Designing a minibinder against the sensor protein SpaK

The surface our binder covers is mostly beta sheet, with tyrosines set among charged side chains and a loop beside one exposed strand. It belongs to the subtilin biosynthesis sensor protein SpaK from Butyrivibrio, of which our sequence may be one domain. All structures and binding outcomes here are computational predictions, not experimental measurements.

The target: MNYKTIDELNNFDFSESVISEVETMNGTFHLWLDNVTILPECSCNRDIRVMRANGFLLSVSNPGIQEFIEEGYKRYNADNVLQESVDDRILAKDEYAAMFKTFPYGTIYSIKKKENTYVFSIDANDRCYEITVSGSGDVEEWDRFLVKE

The starting binder, 93 residues long: NNEPPKSMRIRMTIFPSGSYELDILEQFGEPPFTPKRIFVFFKSFLQMVNWLIRWFREKGDEEVVRKLRRIRRLGVEEGERELDELFEAIAKR

Each candidate is made from the incumbent, the best design so far, and compared with it.

Candidate 1. We begin with isoleucine in place of Phe39, on the binder's third strand. The phenylalanine rests against target Tyr73 and Arg75, while its backbone hydrogen-bonds to target Lys74 and Tyr76. This candidate scores far below the incumbent. No reliable complex emerges, perhaps because a branched side chain cannot replace the flat ring.

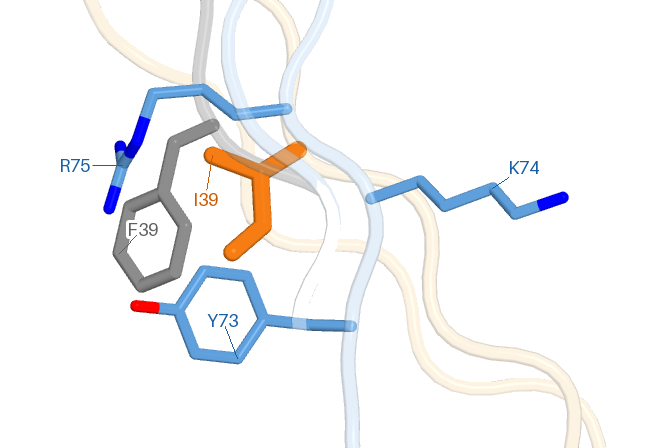
Isoleucine in place of Phe39 near target Tyr73, Lys74 and Arg75, with the old side chain gray, the new one orange and target residues blue. The close-ups each come from a single predicted structure, whose polar contacts are dashed; only those that persist from model to model count as bonds in the text.

Candidate 2. Next comes tryptophan in place of the same Phe39, against target Tyr73 and Arg75. The calculation strongly disfavors it. Again the binding arrangement is uncertain, suggesting that aromatic character is not enough and shape matters too.

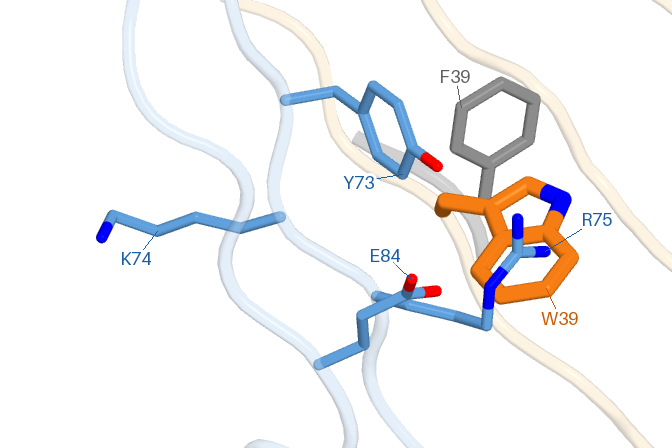
Tryptophan in place of Phe39, overlaid on the incumbent's pose, with target Tyr73, Lys74, Arg75 and Glu84.

Candidate 3. This combines valine in place of Leu25, asparagine in place of Gln27 and glutamine in place of Arg37. The first two, on the second strand, touch target Tyr109, with Leu25 also reaching Cys128. Arg37, on the third, meets target Tyr73, Lys74, Arg127 and Cys128 and forms a salt bridge with Asp123. Predicted binding is much weaker, with no dependable pose. All three side chains shorten, but we cannot blame any one.

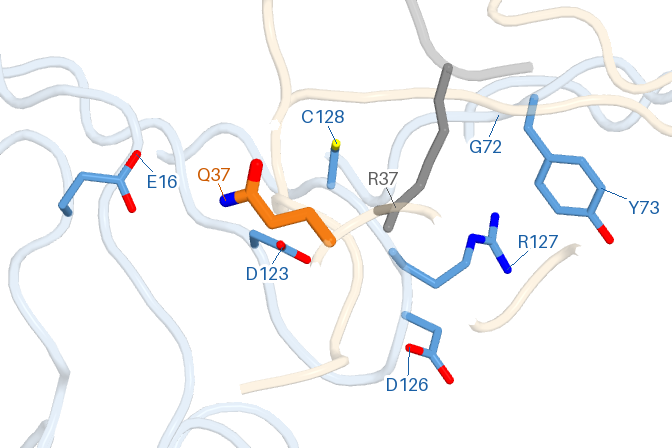
Glutamine in place of Arg37, overlaid on the incumbent's pose, near target Tyr73, Asp123, Arg127 and Cys128.

Candidate 4. Now take threonine in place of Pro35, which lies against target Glu71 from the third strand. It outperforms the incumbent in silico by a wide margin and is carried forward. Threonine keeps the contact and adds a hydrogen bond to Glu71. That may help, as may removing proline, which generally suits strands poorly.

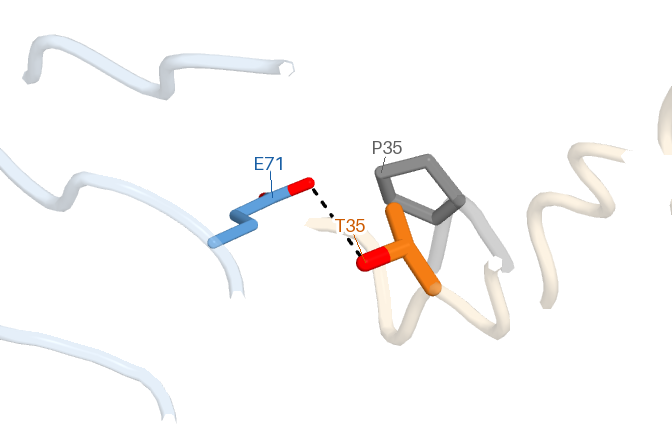
Threonine in place of Pro35, beside target Glu71.

Candidate 5. Here we have glutamine in place of Glu21, a second-strand residue that forms a salt bridge with target Arg75. The result is far inferior by the score. Glutamine holds no lasting contact with the target. Since the two side chains are similar in size, the missing negative charge is the likely cause.

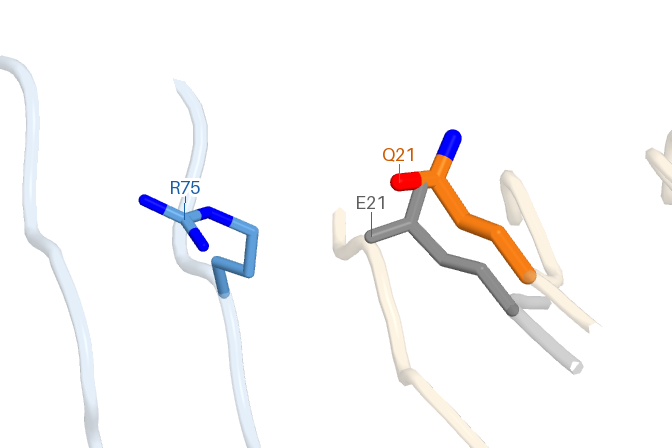
Glutamine in place of Glu21, with target Arg75.

Candidate 6. Consider methionine in place of Gln27, which leans on target Tyr109. This scores below the incumbent. Methionine still touches the tyrosine, but binder Ser7 loses its hydrogen bond to that residue, and the binder loop containing Pro31 and Phe33 shifts its contacts. A polar amide may suit this spot better.

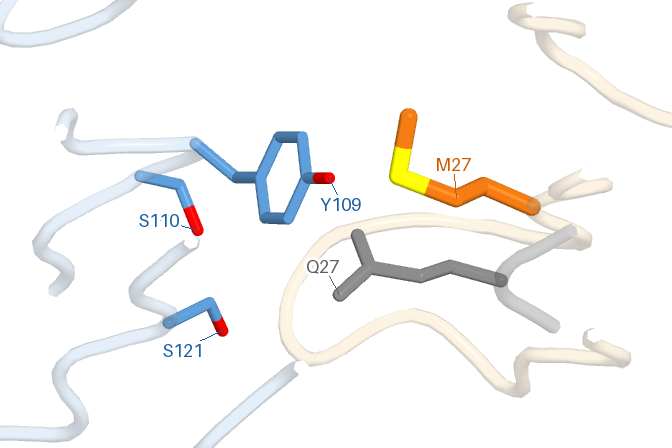
Methionine in place of Gln27, with target Tyr109, Ser110 and Ser121.

Candidate 7. We try lysine in place of Leu25, which in the incumbent touches target Tyr109. It is predicted to bind more tightly and becomes the incumbent. Lysine lies along target Tyr109 and Cys128 and forms a salt bridge with Glu71, although binder Arg37 loses its bridge to target Asp123. The gain plausibly comes from a hydrocarbon stem that packs and a charged tip that suits acidic neighbors.

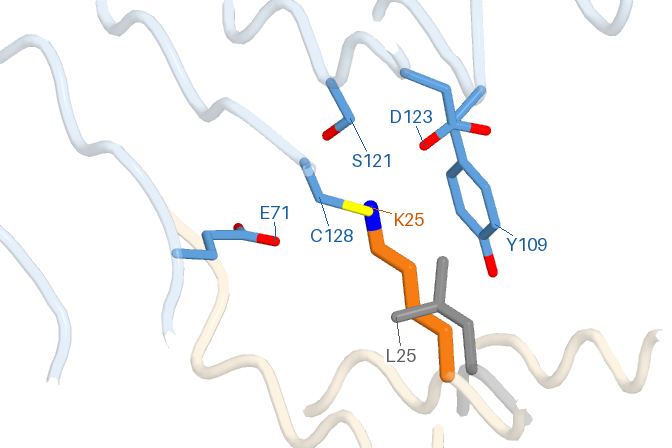
Lysine in place of Leu25, among target Glu71, Tyr109, Ser121, Asp123 and Cys128.

Candidate 8. The mutation is asparagine in place of Ser17, in a binder loop without persistent target contact. The calculation finds it about level, so the incumbent stays. Asparagine also makes no lasting contact, which probably explains the indifference.

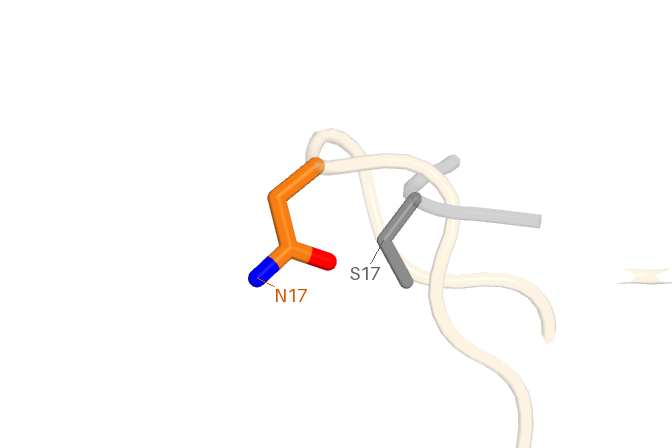
Asparagine in place of Ser17, with no target residue near enough to draw.

Candidate 9. Take glutamine in place of Ile38, tyrosine in place of Phe39 and threonine in place of Trp51. Ile38 touches target Tyr76, and Phe39 target Tyr73 and Arg75; Trp51, on the first helix, covers target Ala78 and hydrogen-bonds to Asn80. The combination badly underperforms in silico. The strand contacts survive, but threonine loses hold of the target, and binder Phe42 and Gln47 leave Ala78. Uncovering that loop may be costly, though the mutations are not separated here.

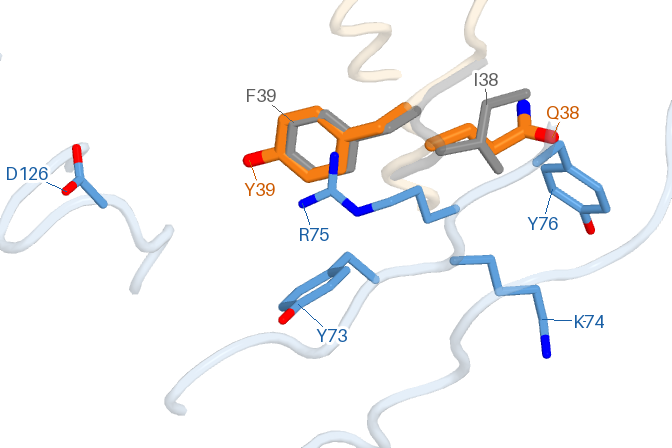
Tyrosine in place of Phe39 and glutamine in place of Ile38, near target Tyr73, Lys74, Arg75 and Tyr76.

Candidate 10. This has aspartate in place of Phe15, histidine in place of Phe41 and glutamate in place of Asp84. Only Phe41 steadily engages the target, through backbone hydrogen bonds to Tyr76 and Ala78. The calculation favors the trio, and all three are kept. Histidine preserves those bonds and the other two still make no stable contact, so the contacts leave the gain unexplained.

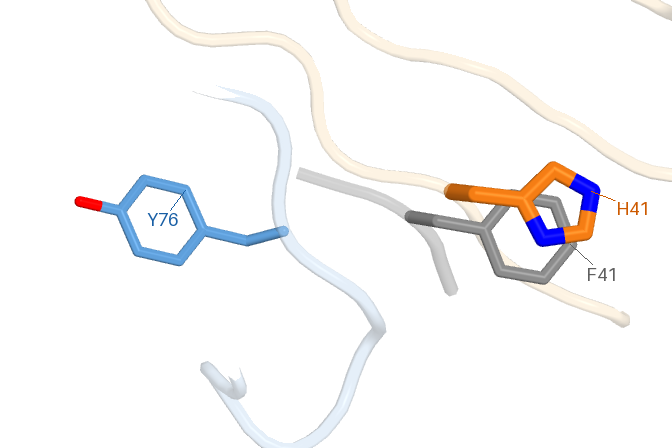
Histidine in place of Phe41, beside target Tyr76.

Candidate 11. Now combine glutamine in place of Glu21, lysine in place of Arg37 and glutamine in place of Phe39. Glu21 pairs with target Arg75, Arg37 touches target Tyr73, Lys74, Asp126 and Cys128, and Phe39 rests on target Tyr73 and Arg75. It scores far below the incumbent, and the complex cannot be placed with confidence. The Glu21 mutation was already damaging alone, so we learn little about the other two.

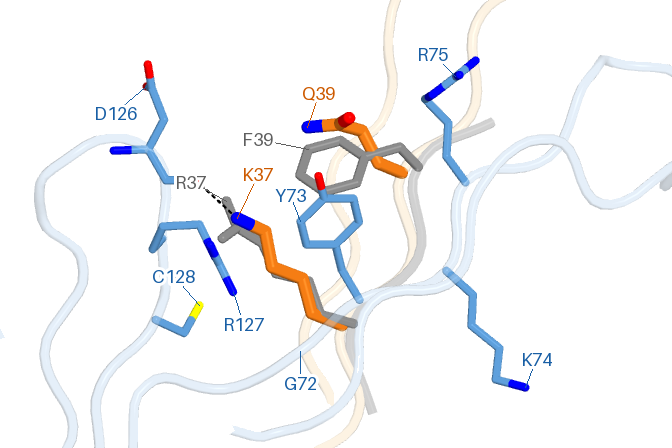
Lysine in place of Arg37 and glutamine in place of Phe39, near target Tyr73, Lys74, Arg75, Asp126 and Cys128.

Candidate 12. We pair tyrosine in place of Arg9 with leucine in place of Glu21. Arg9, on the first strand, touches target Tyr109 and forms a salt bridge with Asp123; Glu21 bridges to target Arg75. The pair is predicted to bind much more weakly. Tyrosine keeps the Tyr109 contact, but both bridges vanish and binder Ser7 lets go of Tyr109. Lost charge pairing is a reasonable explanation, despite new contacts from binder Arg11 and Lys25.

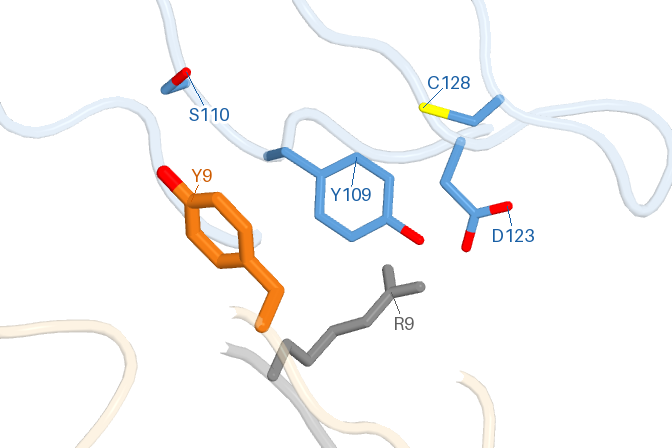
Tyrosine in place of Arg9, with target Tyr109, Ser110, Asp123 and Cys128.

Candidate 13. Here is tyrosine in place of Phe39 by itself, against target Tyr73 and Arg75. It is inferior by the score. The local contacts persist, while binder Pro31 slips off target Lys112 and binder Trp51 off target Ala78. Perhaps the extra hydroxyl nudges the binder out of position.

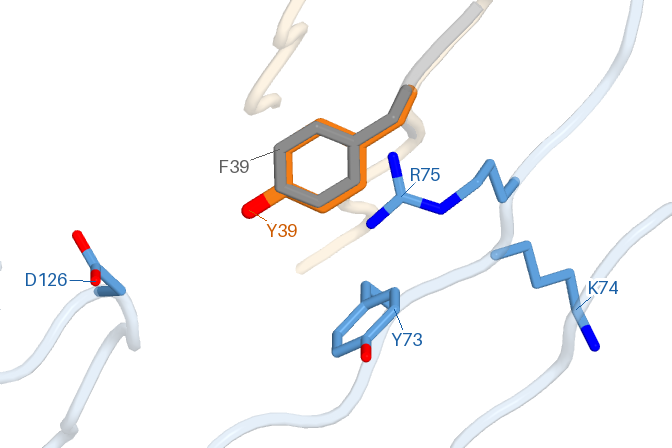
Tyrosine in place of Phe39, with target Tyr73, Lys74, Arg75 and Asp126.

Candidate 14. This brings asparagine in place of Phe33, valine in place of Phe39 and isoleucine in place of Trp51. On the target, these aromatics touch Lys112 and Glu130, Tyr73 and Arg75, and Ala78 and Asn80, respectively. The set is heavily disfavored by the calculation. Backbone hydrogen bonds survive, but asparagine loses Lys112, valine loses Tyr73 and isoleucine loses both partners. Backbone pairing apparently needs side-chain packing around it.

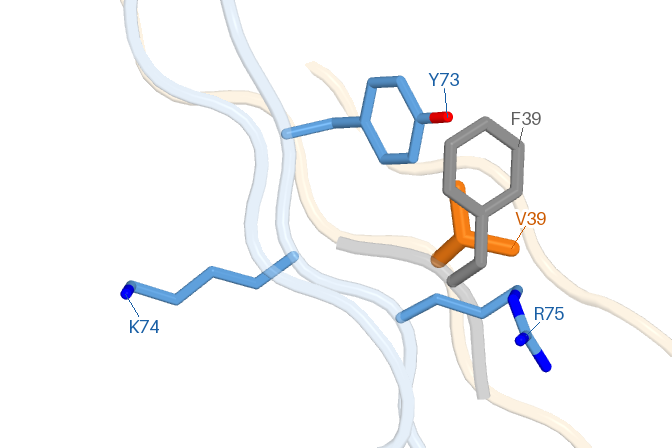
Valine in place of Phe39, with target Tyr73, Lys74 and Arg75.

Candidate 15. Take arginine in place of Met8, which grazes target Tyr109, and serine in place of Thr35, which hydrogen-bonds to target Glu71. The pair scores above the incumbent and replaces it. Both new residues only brush the target, so the threonine's hydrogen bond appears dispensable. Binder Lys25, which by now pairs with target Asp123, returns to Glu71, and binder Pro31 and Phe33 gain target Lys114 and Val119, respectively. These shifts may help, but neither mutation can take the credit alone.

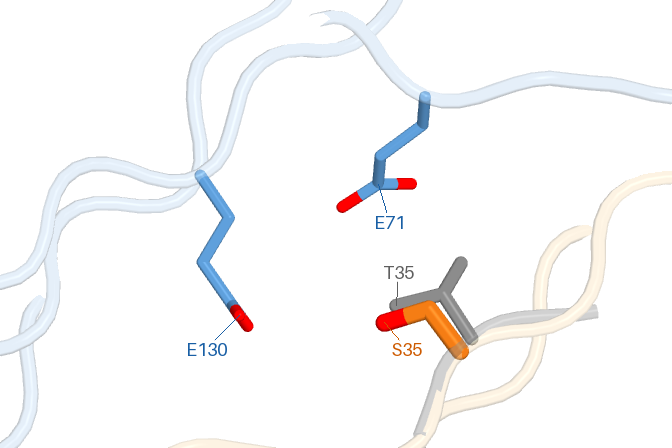
Serine in place of Thr35, with target Glu71 and Glu130.

That candidate is the best overall, scoring far above the start with a confidently modelled interface. Its new residues are Arg8, Asp15, Lys25, Ser35, His41 and Glu84.

The final binder: NNEPPKSRRIRMTIDPSGSYELDIKEQFGEPPFTSKRIFVHFKSFLQMVNWLIRWFREKGDEEVVRKLRRIRRLGVEEGERELEELFEAIAKR

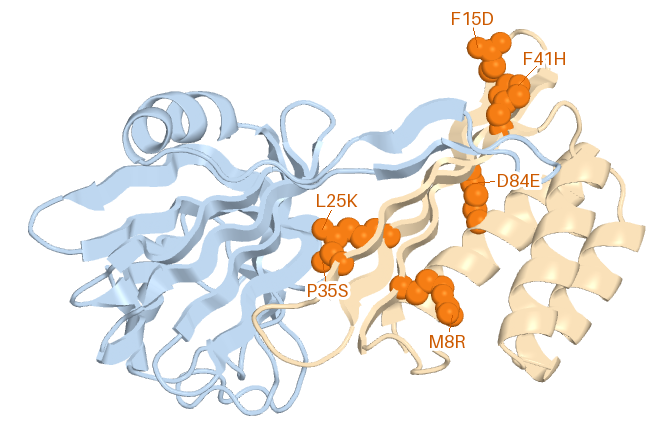
The final complex, with the target pale blue, the binder pale orange and side chains that differ from the start as orange spheres.

So what does this target want? The predictions favor a binder strand, residues 37 to 41, paired with the backbone of target Lys74, Tyr76 and Ala78. They favor phenylalanine at binder position 39 against target Tyr73 and Arg75, and a negative charge at 21 facing that arginine. Around target Tyr109, they prefer lysine at binder position 25, reaching target Glu71, and glutamine over methionine at 27. Binder position 35 does well with a small hydroxyl-bearing residue.

Binder Arg9, Phe33, Arg37 and Trp51 also look worth keeping, supplying long basic chains and aromatic cover, though each is changed only alongside other mutations. The calculations argue against proline at binder position 35, neutralizing Glu21, and replacing Phe39, even with another aromatic.